Biochemist: The starting design is a 78-residue minibinder: DDEEEDEEEEDEEEDEEEDEEDEEELKEEQQFFMGFYEPIFQRWARRRPDPPDNPIIRRGNISEKQAERMLDRLFGRR

Its target is the ribonuclease VapC: MKYMDASALVPLIVAEPGSRLAQAWLLEDDHVVTWAWTRTEITSAIERRAREGALTRRQRRTVLDRLRSFAAGWDEVIDVLSVRARANAVLARHPLRAADAGQLGAALLVNEQLSDPLVFLCLDQRLSDAAEREGLGVADTGD

This is the structural model for those sequences.
Amino acid sequence: MKYMDASALVPLIVAEPGSRLAQAWLLEDDHVVTWAWTRTEITSAIERRAREGALTRRQRRTVLDRLRSFAAGWDEVIDVLSVRARANAVLARHPLRAADAGQLGAALLVNEQLSDPLVFLCLDQRLSDAAEREGLGVADTGD
Amino acid sequence: DDEEEDEEEEDEEEDEEEDEEDEEELKEEQQFFMGFYEPIFQRWARRRPDPPDNPIIRRGNISEKQAERMLDRLFGRR
Repeated sequence: MKYMDASALVPLIVAEPGSRLAQAWLLEDDHVVTWAWTRTEITSAIERRAREGALTRRQRRTVLDRLRSFAAGWDEVIDVLSVRARANAVLARHPLRAADAGQLGAALLVNEQLSDPLVFLCLDQRLSDAAEREGLGVADTGD
Repeated sequence: DDEEEDEEEEDEEEDEEEDEEDEEELKEEQQFFMGFYEPIFQRWARRRPDPPDNPIIRRGNISEKQAERMLDRLFGRR
């Protein structure tokens, strides 16, 4: 089981530079957990691409269909107040945006249910560093 | 709902009018994603039955029929 941030999930539905890395992560372990709000962040990223002209109307529909299909098979953290508490604590320790703190707070909540460190996957180095300092596993250990 | 928008019918026509030049790009993208999605959806459909309700985590669960419908919808435009 691994926690995937929005930045790790977008490349699985839109072909872009991170796609091969994100696919390799999921092929290693296809048990994905994320936060219920993550779908909103991904939707925001898709709609921004469409507004900027990077996706046609047909491509936008296709990408949203991929998101819906993918989301049917992943687990989502739904305890928003427990996530908020952990996000606030993380913000006191790390220079993160609120959305990133929410992702990390959700992952920490899941990690408390586990005996081994949960792997946290994202494409943002600052968020990855914060996750590692909080005791989560990360993918980028050699950079 | 205003009546004049309904009878103007431009929404359907404009959605599809430029599809011809996109078709090769969509075909290549479809092949790229199909090789990845098909094995993932099949593994998800065959994993253990749904775990009990959890107030912290909502489990993602798909049946084999749902996996087939999703793959058909995404890739099997026959």

How does the binder sit?

Structural biologist: Every structure and binding outcome here is computed, not measured. The binder's first helix lays F33, F36, Y37, I40, F41 and W44 across a largely hydrophobic patch that includes target L12, L26, L27 and F70. Its loop pairs backbone to backbone with target W74, E76 and I78, and its second helix rests against target D65, R66 and S69.

Biochemist: Do the binder substitutions F32Y and F36L favour or disfavour binding?

Structural biologist: They disfavour predicted binding, so the start remains the running best. Binder F32 lies against target A15 and S19, whereas tyrosine only grazes target Q23. The smaller L36 keeps target Q23 and L27 but loses L12, L26 and F70. Either substitution could be responsible.

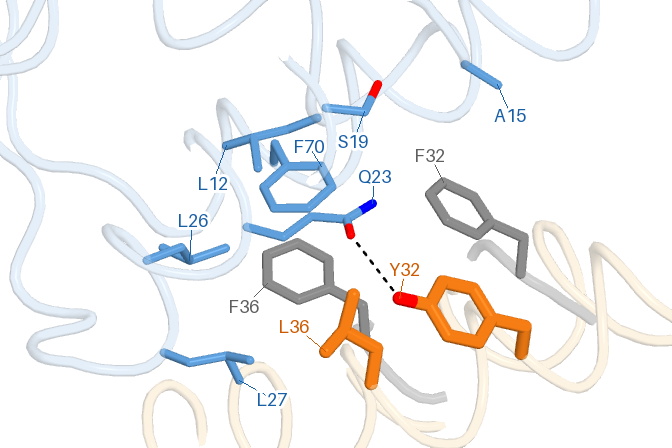
F32Y and F36L near target A15, S19, Q23 and L27, with old side chains gray, new ones orange and target residues blue. Only one of the repeated predictions is pictured each time, with dashes for its possible hydrogen bonds; the description keeps to bonds found in a majority of the models.

Biochemist: Where does the D15E, D22G, F36Y candidate land relative to the running best?

Structural biologist: Far below it, with no reliable predicted placement. Binder D15 originally forms salt bridges with target R57 and R61, and F36 occupies the hydrophobic patch. Burying a hydroxyl there may be costly, and glycine may loosen the helix.

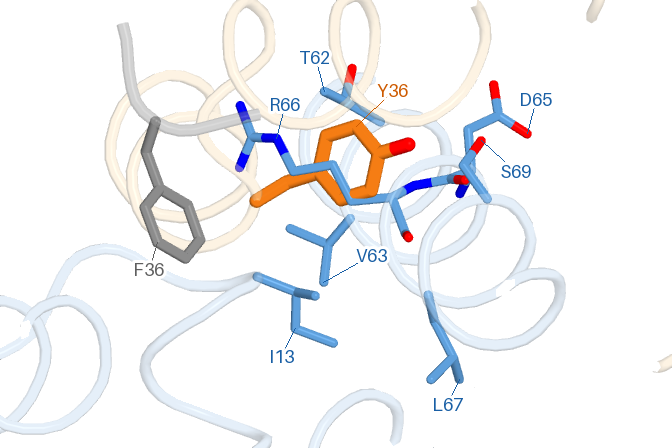
F36Y laid onto the earlier design's pose, near target I13, T62 and R66.

Biochemist: Give a verdict on Y37F with R59P: tighter, looser or the same?

Structural biologist: Looser, by prediction. Binder F37 touches target L12 and F70 but lacks the hydroxyl that bonds to the L12 backbone. Proline gives up binder R59's salt bridge to target D75. Both polar losses plausibly contribute.

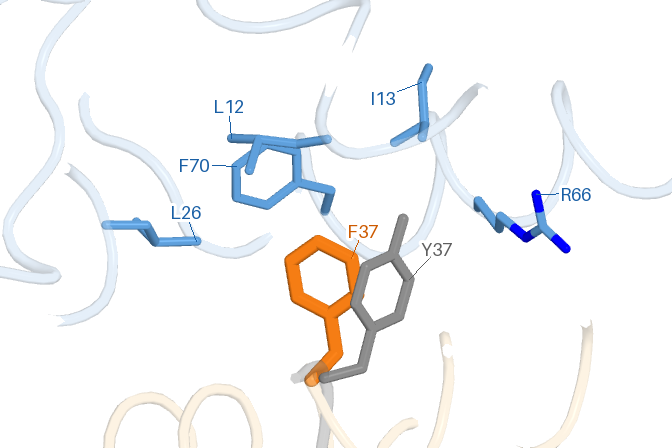
Y37F beside target L12, R66 and F70.

Biochemist: How does predicted affinity change with E14M, D19P and W44K?

Structural biologist: It falls sharply, and the binding mode becomes uncertain. Lysine replaces a ring that covers target F70 and G73 and hydrogen-bonds to the target's D30 backbone. Proline removes the charge paired with target R58 and may kink the helix.

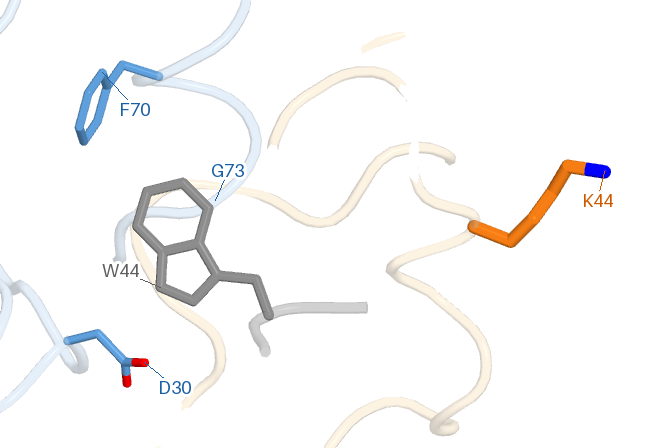
W44K overlaid on the earlier pose, with target D30, F70 and G73.

Biochemist: Do F33R, Y37R and L74M leave binding unchanged?

Structural biologist: No, predicted binding drops steeply, with no dependable pose. Binder F33 normally nestles against target L12 through A15, and both it and Y37 touch target R66. Two arginines would bring positive charge to a greasy surface beside another arginine, a likely mismatch.

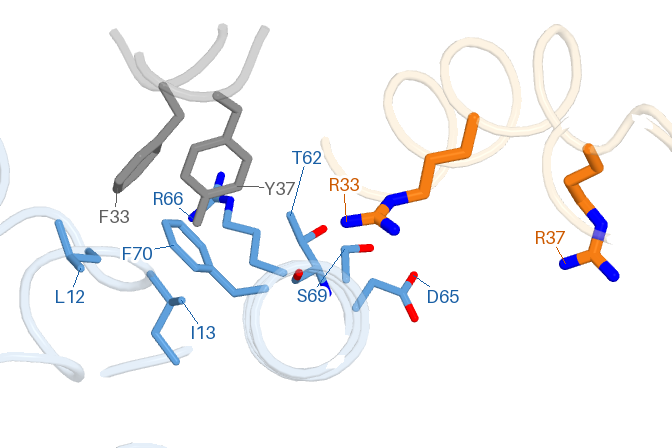
F33R and Y37R overlaid on the earlier pose, near target L12, R66 and F70.

Biochemist: Is binding favoured or disfavoured by I40F with F41N?

Structural biologist: Strongly disfavoured in the model, which cannot place this candidate confidently. Binder I40 ordinarily meets target L26 and L27, while F41 meets target S69 and F70. Phenylalanine may crowd the first site, and polar asparagine may underfill the second.

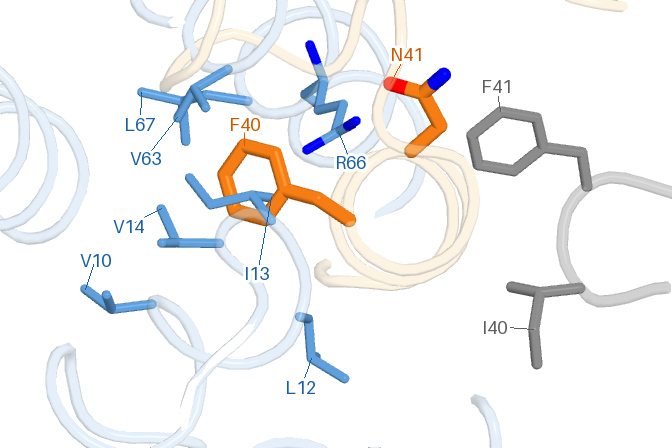
I40F and F41N overlaid on the earlier pose, near target L12, I13 and R66.

Biochemist: Where do D15S, F33Y and R73Q put the design?

Structural biologist: Far below the running best, without a trustworthy predicted pose. Glutamine removes a like charge near target R68, but serine forfeits the salt bridges to target R57 and R61. Tyrosine's hydroxyl may also fit poorly in binder F33's niche.

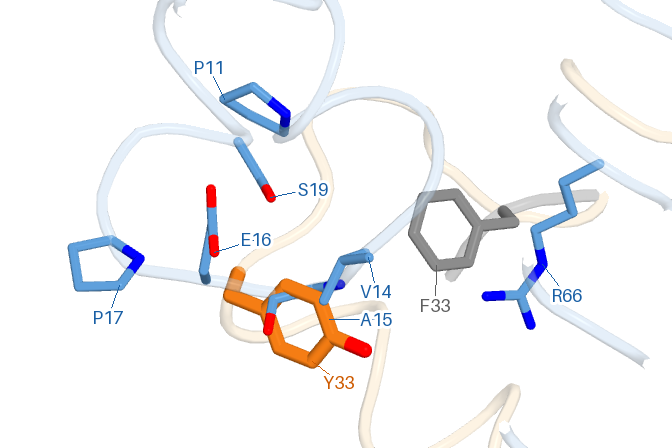
F33Y overlaid on the earlier pose, near target V14, A15 and R66.

Biochemist: Tighter, looser or the same with G35P, N54D and M70R?

Structural biologist: Much looser is the prediction, and the pose is unresolved. Binder G35 has no stable target contact, but a mid-helix proline could distort the neighbouring aromatic face. Binder N54 only brushes target I78 and M70 rests on target S69; new charges there might also matter.

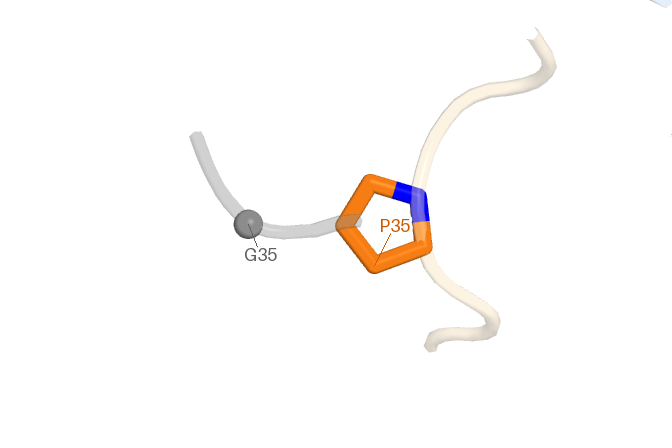
G35P overlaid on the earlier pose, with no target residue close enough to draw.

Biochemist: Describe the change in predicted affinity from F36L with M70F.

Structural biologist: It rises, and this becomes the running best. Binder F70 keeps methionine's contact with target S69 and adds target A72, while L36 touches only target L12 and Q23. The ring's broader packing may explain the gain, though neither substitution appears alone.

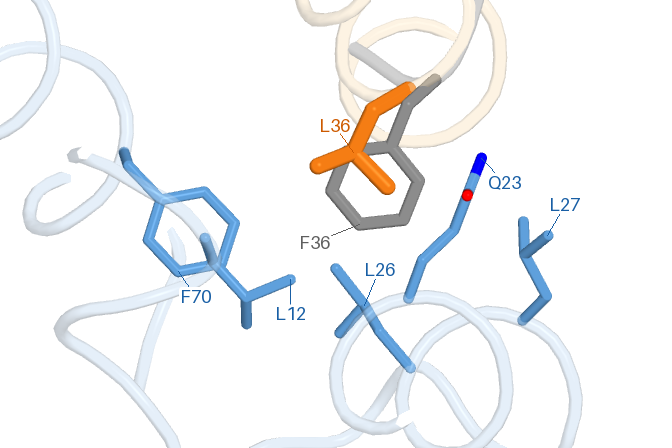
F36L among target L12, Q23, L26, L27 and F70.

Biochemist: Does binding stay the same with Y37F and L74I?

Structural biologist: No, predicted binding goes down. Binder position 37 again loses its hydrogen bond to the target's L12 backbone, and I74 retains target R66 but not D65. Both Y37F candidates decline, suggesting that the hydroxyl is useful.

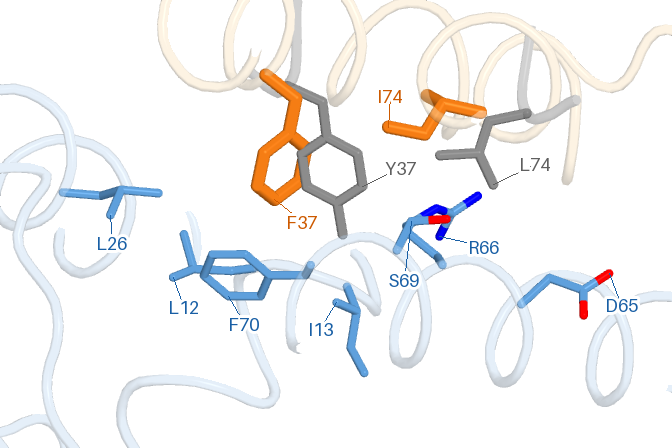
Y37F and L74I with target L12, D65, R66 and F70.

Biochemist: Do D11G and E25D favour or disfavour binding?

Structural biologist: Neither, as far as the prediction shows, so they are not kept. Binder D11's salt bridge to target R57 disappears, as does E25's hydrogen bond to target Q59. Such polar contacts may be worth little where water competes for them.

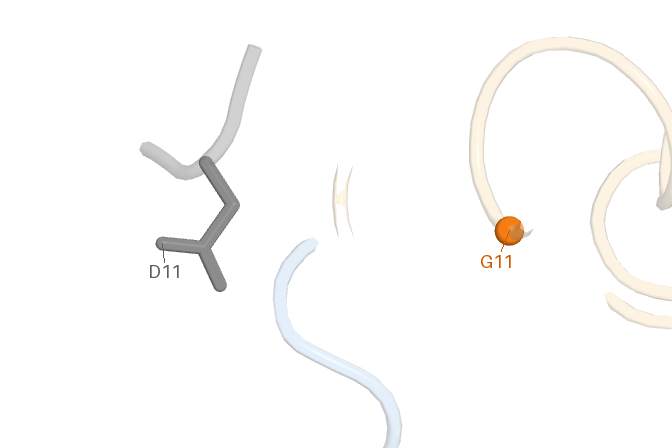
D11G with the old binder laid onto the new pose and no target residue close enough to draw.

Biochemist: Where does the I62L, L74F, R78G candidate land?

Structural biologist: Far below the running best in predicted binding. Binder position 62 goes from resting on target A72 to skimming it, and F74 touches target R66 but loses D65. Binder position 78 has no lasting contact either way. Side-chain shape may matter, but these small losses hardly explain so large a drop.

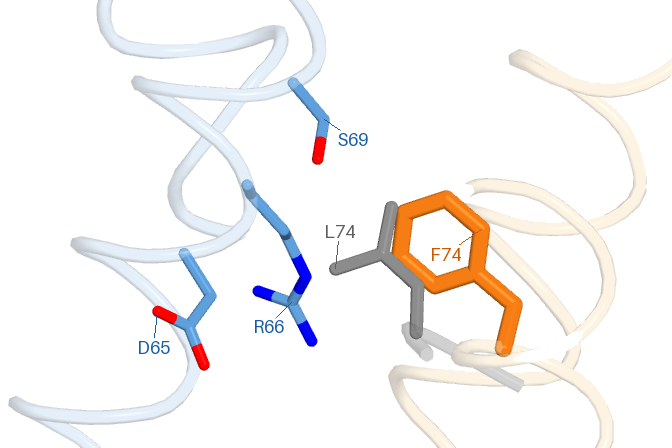
L74F beside target D65, R66 and S69.

Biochemist: What is the verdict on E14D with F32Y?

Structural biologist: Much looser, as modelled. Binder position 14 loses only a glancing contact with target R58. Y32 trades packing on target S19 for a hydrogen bond to target Q23, which binder Y37 also engages. Meanwhile binder F33 and L36 both lose target L12, and F33 loses target V14, so the new bonds may come at the expense of hydrophobic packing.

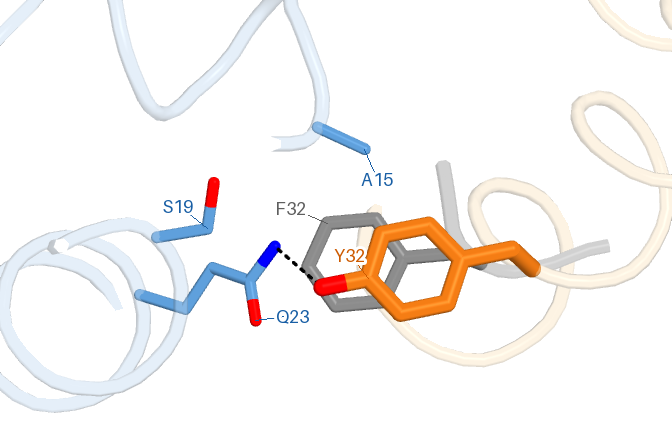
F32Y with target A15, S19 and Q23.

Biochemist: What happens to predicted affinity with L26Y and P39E?

Structural biologist: It rises, and both join the running best. Binder L26 touches target R58, Q59 and T62; tyrosine stays on Q59 and hydrogen-bonds to T62. Binder E39 reaches target L27, where proline has no steady contact, and binder R43 gains a bond to that leucine's backbone. Removing proline may also regularise the helix.

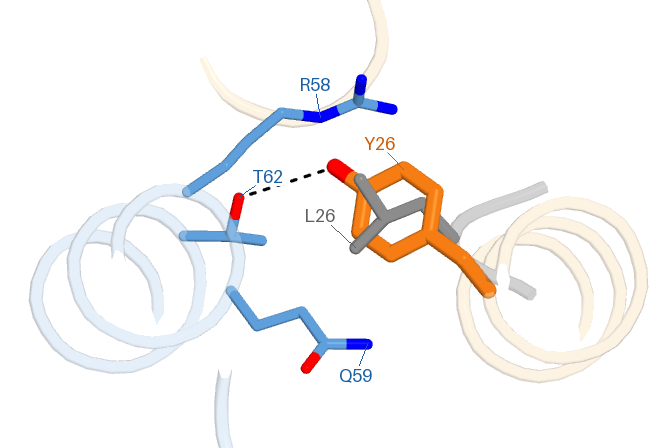
L26Y beside target R58, Q59 and T62.

Biochemist: Do Y26H, F33I and G60L leave binding unchanged?

Structural biologist: No, predicted binding falls greatly, and no convincing pose emerges. Histidine replaces the tyrosine bonded to target T62, and isoleucine probably cannot fill binder F33's niche. Binder G60 bonds through its backbone to target W74 and D75, where a side chain may not fit.

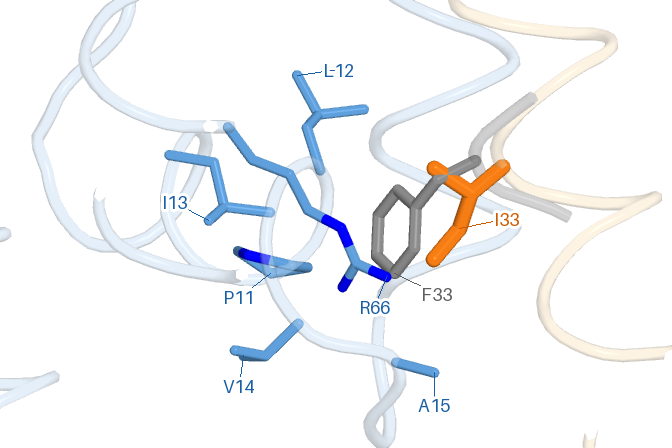
F33I near target L12, I13, V14, A15 and R66.

Biochemist: Do F32V, L36F and R73Y favour or disfavour binding?

Structural biologist: They disfavour it in the prediction. Binder F36 regains target L26 and L27, and Y73 exchanges a like-charge approach to target R68 and a bond to target S69 for a bond to target D65. However, V32 loses target S19 and scarcely reaches Q23, which may outweigh those gains.

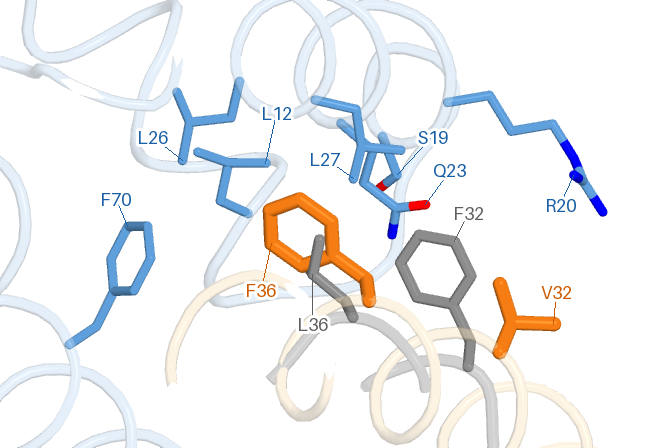
F32V and L36F with target L12, S19, Q23, L26 and L27.

Biochemist: Where does E29D with R59K and D72K land?

Structural biologist: Above the running best in predicted binding, so all three are kept. Binder position 29 switches from touching target A15 to a salt bridge with target R66, and K59 turns simple contact with target D75 into a salt bridge. Binder position 72 has no consistent contact before or after. Better charge pairing is a plausible cause.

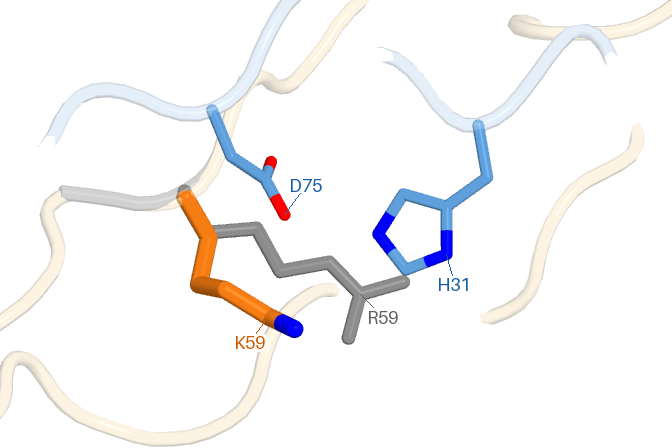
R59K with target H31 and D75.

Biochemist: Which design is best overall?

Structural biologist: That one, carrying L26Y, E29D, F36L, P39E, R59K, M70F and D72K. Its interface is confidently modelled, and its predicted binding is far better than the start's: DDEEEDEEEEDEEEDEEEDEEDEEEYKEDQQFFMGLYEEIFQRWARRRPDPPDNPIIRKGNISEKQAERFLKRLFGRR

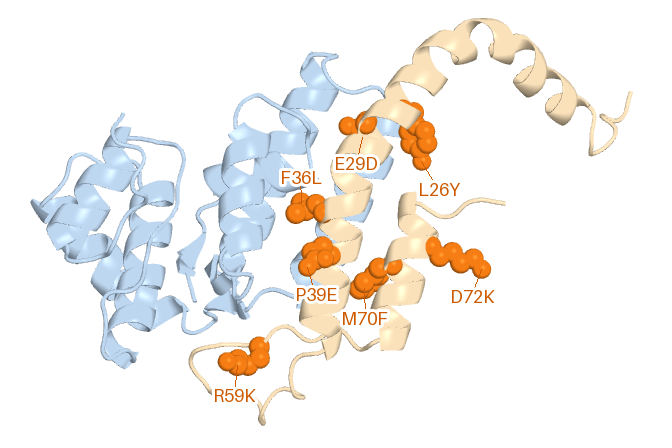
The final complex, with the target pale blue, the binder pale orange and side chains that differ from the start as orange spheres.

Biochemist: What does this target want from a binder?

Structural biologist: The predictions favour a hydrophobic helical face: phenylalanines at binder 32, 33 and 41, aliphatic L36 and I40, and Y37 and W44 bonding to the backbone of target L12 and D30. They also favour a backbone-paired binder loop retaining G60 and I62, with F70 and L74 packing from the second helix. Around that core, binder Y26 ends up against target R58, while binder D29, R43 and K59 complement target R66, D30 and D75.

Substitutions come in groups here, so individual lessons remain inferences. Still, the predictions argue against charged or small polar residues in the aromatic core, extra hydroxyls at binder 32, 33 or 36, losing the hydroxyl at 37, and new prolines in the binding helix or loop.